The target is a DUF447 family protein.

Target sequence: MILEGIVTSQNQQGELNIAPMGPVVNPEMSQFVLRPFQTSRTFSNLKETRCGVLHVVDDVLLLAKAAIGQLDELPETFPAEKIDGKVLQSACRWYEFEIESIDETAARTVMQATVVHQGRIRDYFGLNRAKHAVLEAAILATRTHLIEQSELEAQYQALAEIVKKTAGPHEETAFCLLEEYISKAYAEIKS

Starting binder: QDFSEAELKAVKRYMKRADELGLSDKGKRRLMRVLKRKRDNGFYMSGDVEDNEEENILLFIKKQQ

The two are predicted to dock like this:
Amino acid sequence: MILEGIVTSQNQQGELNIAPMGPVVNPEMSQFVLRPFQTSRTFSNLKETRCGVLHVVDDVLLLAKAAIGQLDELPETFPAEKIDGKVLQSACRWYEFEIESIDETAARTVMQATVVHQGRIRDYFGLNRAKHAVLEAAILATRTHLIEQSELEAQYQALAEIVKKTAGPHEETAFCLLEEYISKAYAEIKS
Amino acid sequence: QDFSEAELKAVKRYMKRADELGLSDKGKRRLMRVLKRKRDNGFYMSGDVEDNEEENILLFIKKQQ
């Protein structure tokens, strides 16, 4: 099963990286399979330090900002319990993991991870269609190098109707941010 | 912000493959912008990452030339 969330990782100097990730998880939340891009800070950090934190989040504005690289200020954090890392205060739950193996074939990376600690900050909000629509929009926004502009914009039109019907202010803000981002991203590709 | 040593190894692999596929200078500049974005925000959000993603990025840029 794929669980969409946020991973925090550090380099050897303790510099924090915050990135969205969708690991394969088991029902017990005890084993993760992560597939970071080899050009990413998440890949280099996890290879170097062999640990990180997976966050269960419902703050789709935070997730959207992380996905498009627009975290202007570092979110509030606290130290992880078992591993050398940081936990996002805004998360619902967190899972501290260690990397057991790395397969770095040229086509992909596969990292096998074991959970060594977990905690709960607050309850997950619940099902909201706009939060899910923002999640889909954020995933699409990370794929402007793989999807034709007209196709991605057509999918955004369908998601916009869901946001219009079911969003609160934070979901509306997140969706508008993502709309602005994809417009700029496609203009930059064409230039 | 500079690429790390590990990140630079991956960037060089992308650029070598770009040459093999015949990307233009404009296409290589587009590729570098893509790689810088992937460095900074991690881009892996789901399990729909394909085994051929490196090739798919290059082929998509080439198609846009």
């Amino acid at each position: 099963m794929i669980l969409e969330g946020i991973v925090t990782s550090q380099n050897q100097q303790g510099e924090l990286n915050i990135a969205p990730m969708g690991p394969v998880v088991n029902p017990e939340m005890s084993q993760f399979v992560l597939r970071p891009f080899q050009t990413s800070r998440t890949f280099s950090n996890l290879k170097e330090t062999r640990c990180g934190v997976l966050h269960v989040v419902d703050d789709v504005l935070l997730l959207a900002k992380a996905a498009i690289g627009q975290l202007d200020e570092l979110p509030e954090t606290f130290p992880a319990e078992k591993i050398d890392g940081k936990v996002l205060q805004s998360a619902c739950r967190w899972y501290e993991f260690e990397i057991e193996s790395i397969d770095e074939t040229a086509a992909r990376t596969v990292m096998q991870a074991t959970v060594v600690h977990q905690g709960r900050i607050r309850d997950y909000f619940g099902l909201n269609r706009a939060k899910h629509a923002v999640l889909e929009a954020a995933i699409l926004a990370t794929r402007t190098h793989l999807i034709e502009q007209s196709e991605l914009e057509a999918q955004y039109q369908a998601l916009a109707e869901i946001v219009k019907k079911t969003a609160g202010p934070h979901e509306e803000t997140a969706f508008c941010l993502l709309e602005e981002y994809i417009s700029k991203a496609y203009a930059e590709i064409k230039s | 912000q500079d690429f790390s040593e590990a990140e630079l190894k991956a960037v060089k692999r992308y650029m070598k493959r770009a040459d093999e596929l015949g990307l233009s200078d404009k296409g290589k500049r587009r590729l570098m912008r893509v790689l810088k974005r992937k460095r900074d925000n991690g881009f892996y959000m789901s399990g729909d990452v394909e085994d051929n993603e490196e090739e798919n990025i290059l082929l998509f840029i080439k198609k846009q030339q």

All structures and effects on binding described here are computed predictions, not laboratory measurements.

## Variant 1

What happens when the binder receives p.Arg13His in helix 1, with p.Tyr44Thr and p.Glu50Tyr in the loop between helices 2 and 3?

Prediction: The variant ranks worse, and the starting design remains the incumbent. Originally, binder Arg13 hydrogen-bonds to target Gln38, binder Tyr44 grazes target Pro20, Met21 and Phe37, and binder Glu50 has no stable partner. The variant cannot be placed reliably, so its contacts offer no explanation.

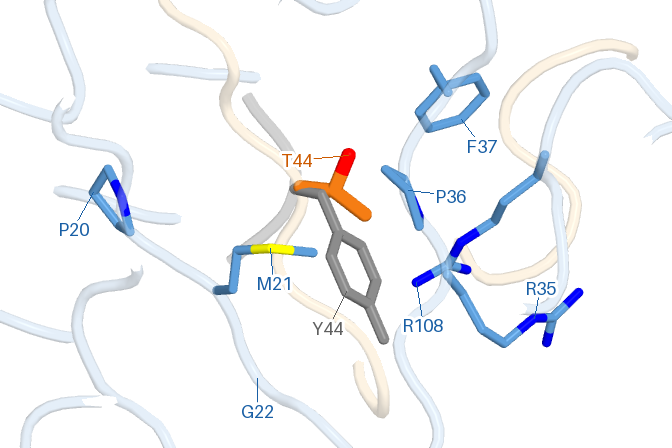
The p.Tyr44Thr site, with the old side chain gray, the new one orange, and target residues including Pro20, Met21 and Phe37 blue. The close-ups each come from a single predicted structure, whose polar contacts are dashed; the text follows the consensus of the predictions, so the two can differ.

## Variant 2

How does p.Arg13Lys fare alongside p.Leu35Val in helix 2?

Prediction: It ranks about the same and is set aside. Lysine keeps the positive charge but loses the hydrogen bond to target Gln38, while valine, like leucine, only brushes target Thr39. That bond appears dispensable here.

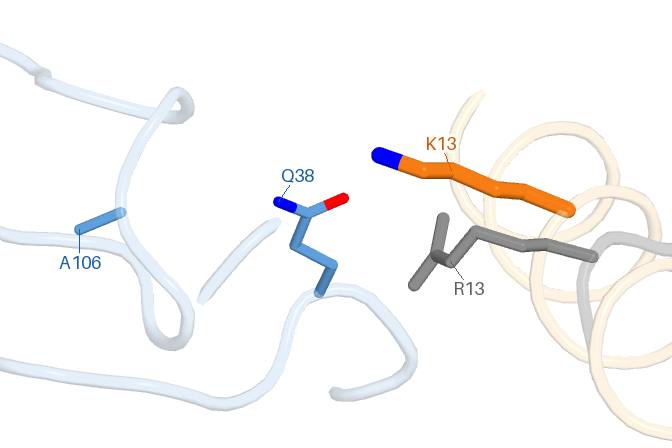
The p.Arg13Lys replacement beside target Gln38 and Ala106.

## Variant 3

What follows from p.Glu7Gln in helix 1 and p.Glu53Tyr in helix 3?

Prediction: This pair ranks better and becomes the incumbent. Binder residue 7 trades a salt bridge with target Arg41 and a hydrogen bond to target Ser44 for hydrogen bonds to the target backbone at Thr39 and Ser40. Glutamine's amide can donate such bonds, which glutamate cannot. Binder Tyr53 retains packing against target Phe37 and adds Leu146. Either replacement could supply the gain.

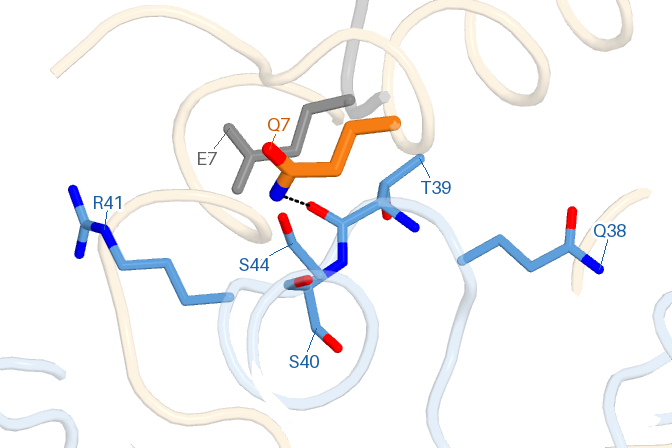
The p.Glu7Gln replacement among target Thr39, Ser40, Arg41 and Ser44.

## Variant 4

What if the loop takes p.Gly47Ser while p.Tyr53Glu restores the glutamate?

Prediction: The ranking hardly moves, and the incumbent stays. Serine adds packing against target Ile2 and hydrogen bonds to target Gly22, while glutamate keeps the tyrosine's partners. Binder Gln7 may therefore matter more than Tyr53, unless the serine masks a loss.

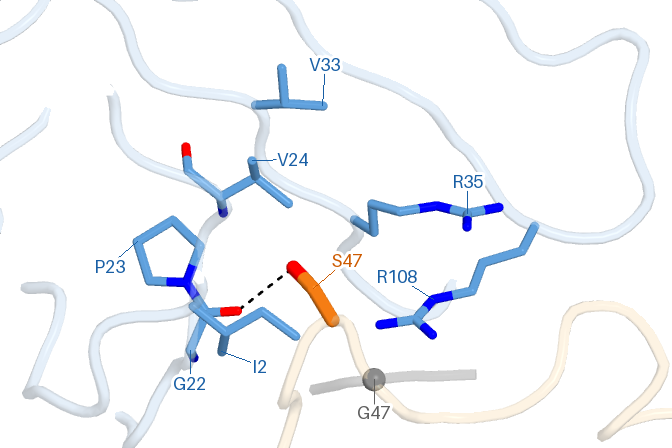
The p.Gly47Ser replacement near target Ile2 and Gly22.

## Variant 5

How does the binder respond to p.Leu35Asn with p.Phe43Tyr in the loop?

Prediction: It is far less likely to bind, by the model. In the incumbent, binder Phe43 rests against target Phe37 and Thr142, and binder Leu35 scarcely reaches the target. No reliable arrangement emerges for the variant. Both replacements add polarity, which might disturb the interface or the binder's own fold.

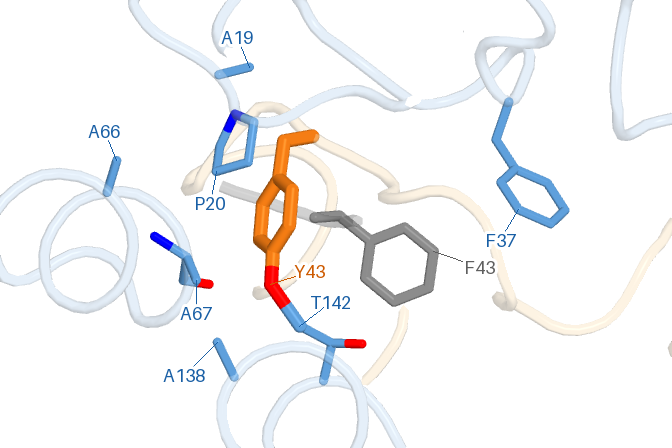
The p.Phe43Tyr replacement with target Pro20, Phe37 and Thr142.

## Variant 6

Where do p.Lys38Gln in helix 2 and p.Gln64His in helix 3 leave the design?

Prediction: It ranks far better, and both replacements carry forward. Binder residue 38 switches its hydrogen bond from the backbone of target Thr142 to target Thr39. Where binder Gln64 only skims target Glu148, histidine hydrogen-bonds to it and lies against target Ile189. Together they may seat both helices more securely, though neither is tested alone.

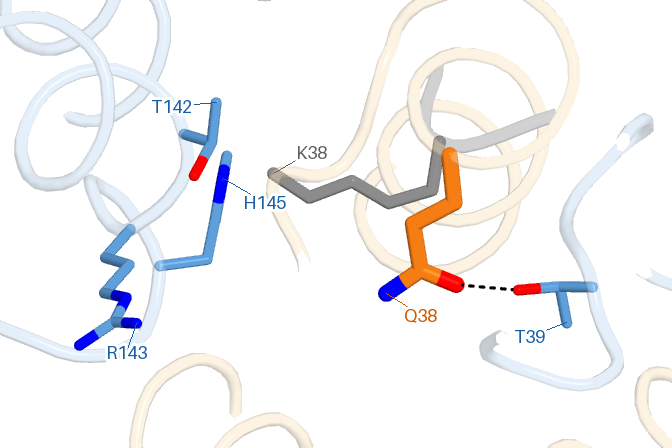
The p.Lys38Gln replacement with target Thr39 and Thr142.

## Variant 7

What comes of combining p.Arg37Phe, p.Ser46Asn and p.Asn56Gln?

Prediction: The variant ranks roughly level and is not kept. On helix 2, phenylalanine exchanges a salt bridge with target Glu188 for packing against target Ile68 and Thr142, possibly an even trade. In the loop, asparagine preserves hydrogen bonds to target Glu4 and Arg108. Binder residue 56, on helix 3, stays peripheral.

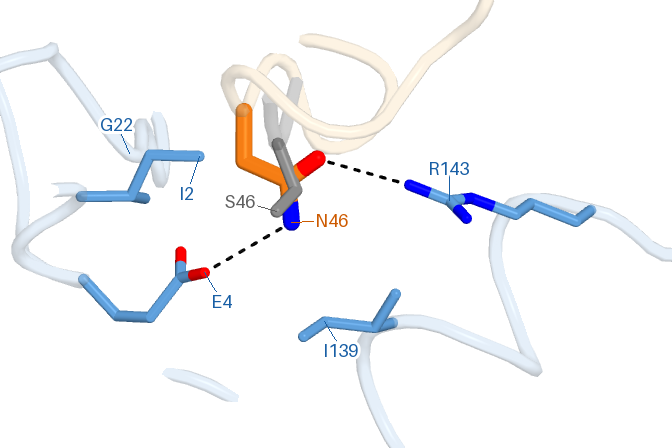
The p.Ser46Asn replacement beside target Glu4 and Gly22.

## Variant 8

How does p.Phe43Tyr do with p.Ala10Gln and p.Val49Ser?

Prediction: The combination ranks far worse. Binder Gln10 adds contact with target Thr39, but both loop replacements lose target Phe37, and binder Ser49 also lets go of target Arg108. Lost hydrophobic packing is a plausible cause. Two large drops now involve binder Tyr43, although neither isolates it.

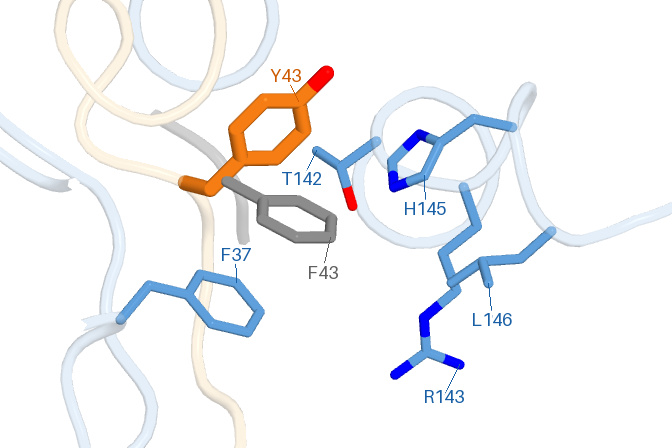
The p.Phe43Tyr replacement near target Phe37, Thr142 and His145.

## Variant 9

What is the effect of p.Met45Glu, p.Gly47Ala and p.Tyr53Glu?

Prediction: Binding is less likely, by the model. Binder residue 45 keeps its backbone bond to target Gly22 but loses target Pro36, and binder residue 53 leaves target Ala107 and Arg108 for Leu146. Alanine gains contacts with target Ile2, Gly22 and Arg35, apparently too little to offset two new negative charges.

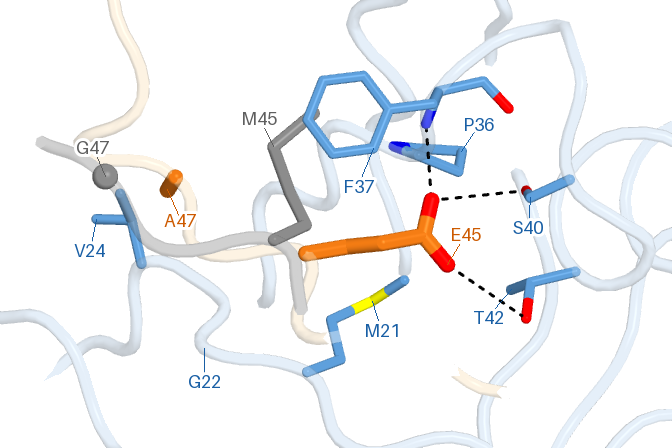
The p.Met45Glu and p.Gly47Ala replacements with target Gly22, Pro36 and Phe37.

## Variant 10

What happens when two loop glycines change, through p.Gly42Pro and p.Gly47Ser?

Prediction: The design ranks worse. Unlike the lightly touching glycine, proline presses against target Ile18, Ala19, Pro20 and Ala66, and serine again bonds to target Gly22. However, the loop loses backbone hydrogen bonds to target Thr142 and Arg108. Since variant 4 tolerates this serine, proline's restricted backbone is the likelier cause.

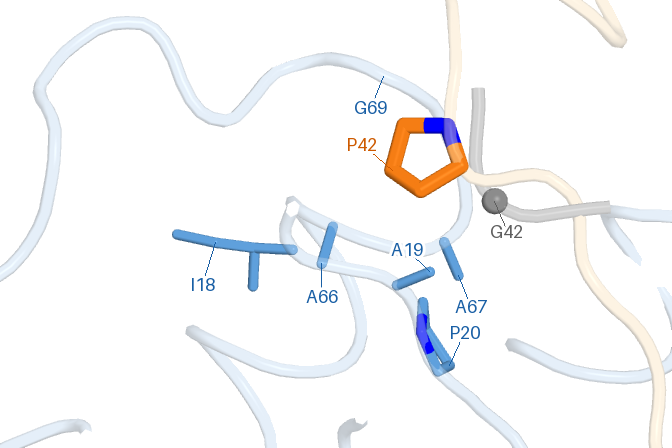
The p.Gly42Pro replacement among target Ile18, Ala19, Pro20 and Ala66.

## Variant 11

How do p.Val34Ala in helix 2 and p.Tyr44Glu in the loop compare with the incumbent?

Prediction: They rank about equally, so the incumbent stands. Alanine loses valine's contact with target His145. Glutamate leaves the tyrosine's hydrophobic site around target Leu63, Leu135 and Ile139, instead lying against target Pro36 and Phe37 and hydrogen-bonding to Ser40. The new contacts may compensate for the old.

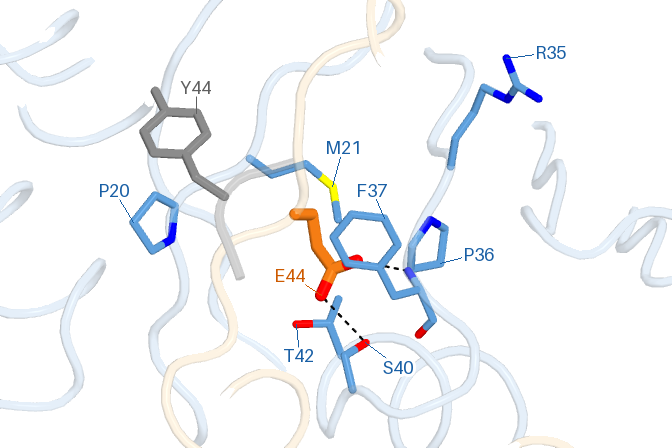
The p.Tyr44Glu replacement beside target Pro36, Phe37 and Ser40.

## Variant 12

What does pairing p.Arg13Lys with p.His64Asn do?

Prediction: The pair ranks worse. Lysine again loses target Gln38, while asparagine gives up histidine's hydrogen bond to target Glu148 and its packing against Ile189. Because variant 2 tolerates the lysine, suspicion falls mainly on losing binder His64.

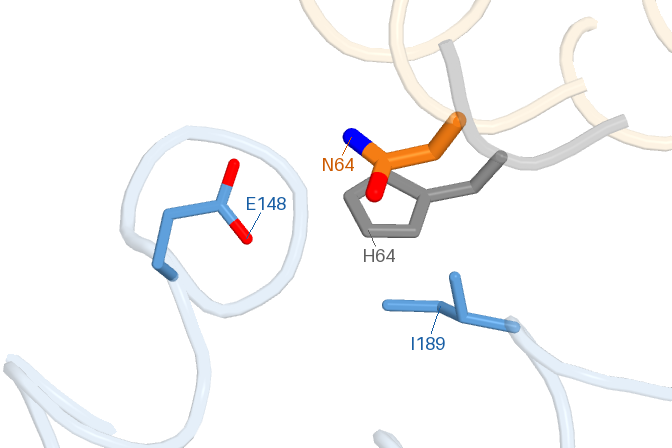
The p.His64Asn replacement with target Glu148 and Ile189.

## Variant 13

What about p.Phe3Val near the N terminus, with p.Arg13His and helix 3's p.Ile61Val?

Prediction: By the model, this variant is far less likely to bind. The hydrogen bond to target Gln38 disappears, as do faint contacts with target Thr39 and His145. Binder Gln7 also loses its hold on target Ser40 and Ser44. The direct losses look too modest to explain the drop, so helix 1 may be shifting.

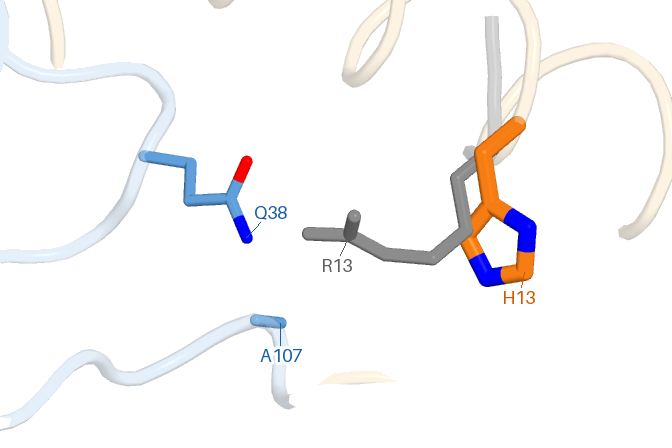
The p.Arg13His replacement near target Gln38 and Ala107.

## Variant 14

How do p.Met45Glu and p.Tyr53Glu fare with binder Gly47 left intact?

Prediction: They rank worse than the incumbent. Binder Glu45 retains methionine's contacts and adds target Met21 and Ser40, while binder Glu53 again leaves target Ala107 and Arg108. As variant 4 tolerates Glu53, the penalty may come from partly burying a charge at binder position 45, or from the two acids together.

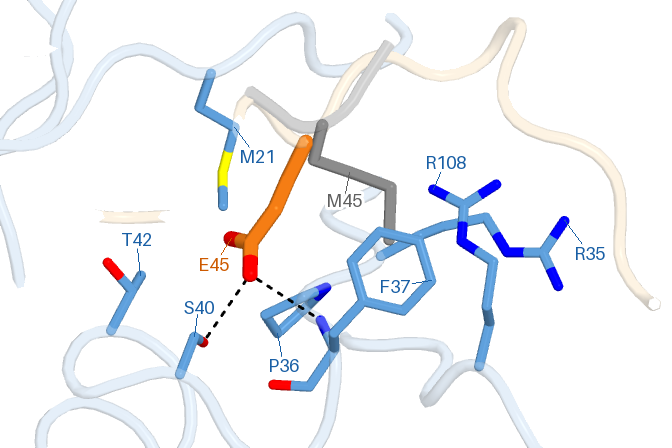
The p.Met45Glu replacement among target Met21, Pro36, Phe37 and Ser40.

## Variant 15

What results from p.Asn41Ile in the loop and p.Phe60Ser in helix 3?

Prediction: The variant ranks worse. Isoleucine still meets target Ile68 and Gly69, but its side chain cannot make asparagine's hydrogen bond to the target backbone. Serine bonds to target His145 yet forfeits the ring's broad packing across target His145 to Glu148 and Ile189. Either loss could matter.

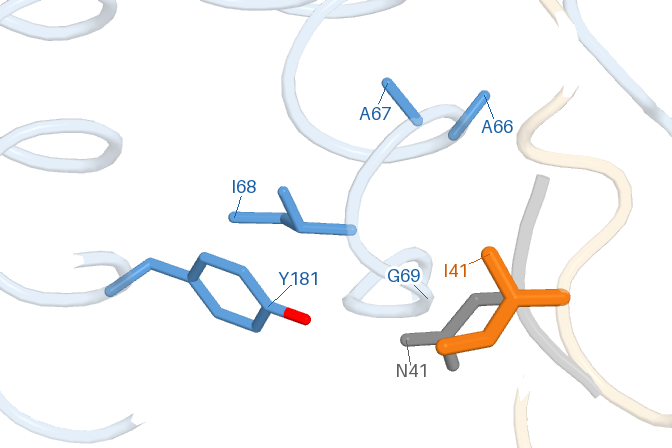
The p.Asn41Ile replacement beside target Ile68 and Gly69.

## Variant 16

Where does p.Gly42Trp combined with p.Phe60Val rank?

Prediction: It ranks worse. Tryptophan turns a light touch on target Thr142 into packing, but valine only grazes target His145 and Leu146. Every variant replacing binder Gly42 or Phe60 has declined, suggesting a need for flexibility at the former and a large side chain at the latter, though neither changes alone.

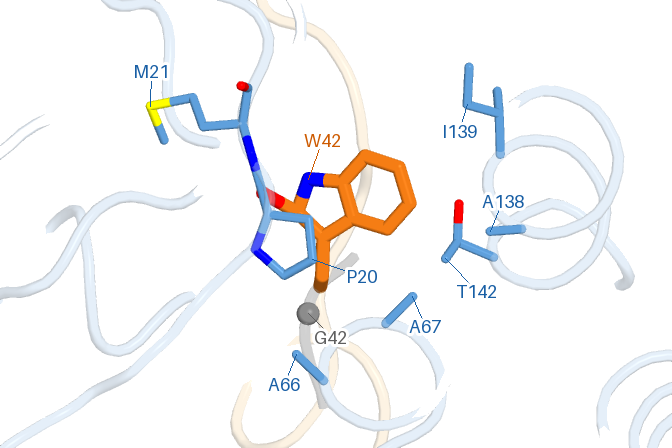
The p.Gly42Trp replacement with target Pro20, Ala67 and Thr142.

## Variant 17

What happens with three adjacent loop replacements, p.Tyr44Glu, p.Met45Ser and p.Ser46Asn?

Prediction: The variant is more likely to bind, by the model, and becomes the incumbent. Binder Glu44 takes over methionine's contacts with target Gly22, Pro36 and Phe37 and hydrogen-bonds to Ser40. Binder Ser45 inherits the former Ser46's bonds to target Glu4 and Arg108, while binder Asn46 reaches target Ile2, Val24 and Val33. Binder Phe43 now fills the hydrophobic site the tyrosine vacates.

The loop thus appears to slide by one residue. Variants 7 and 11 carry two of these replacements separately without benefit, so the gain may depend on binder Ser45 or on the combination.

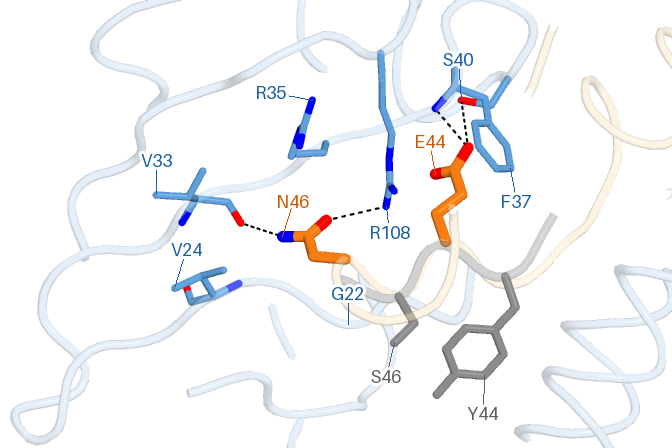
The p.Tyr44Glu and p.Ser46Asn replacements with target Gly22, Val33, Phe37, Ser40 and Arg108.

## What the predictions favor

Variant 17 is the best overall, ranking far better than the start with a confidently predicted interface. It carries p.Glu7Gln, p.Lys38Gln, p.Tyr44Glu, p.Met45Ser, p.Ser46Asn, p.Glu53Tyr and p.Gln64His.

Final binder: QDFSEAQLKAVKRYMKRADELGLSDKGKRRLMRVLKRQRDNGFESNGDVEDNYEENILLFIKKHQ

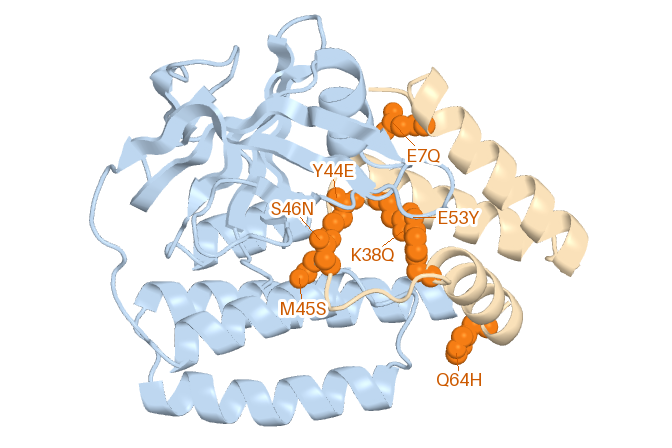
The final complex, with the target pale blue, the binder pale orange and side chains differing from the start as orange spheres.

On the binder's helices, the predictions favor neutral amides at positions 7 and 38 for hydrogen bonding around target Thr39. They also favor binder Phe60 across target His145 to Glu148, with binder His64 bonding to that glutamate. The case for binder Tyr53 is weaker.

In the binder's loop, they favor flexible Gly42, then Phe43 in the hydrophobic site formed by target Pro20, Met21, Leu63, Leu135 and Ile139. Binder Glu44, Ser45 and Asn46 supply hydrogen bonds, and binder Val49 covers target Phe37.

Because replacements always come in groups, the warnings are inferences. In the binder, the predictions discourage histidine at 13, proline or tryptophan at 42, tyrosine at 43, paired glutamates at 45 and 53, and small side chains at 60.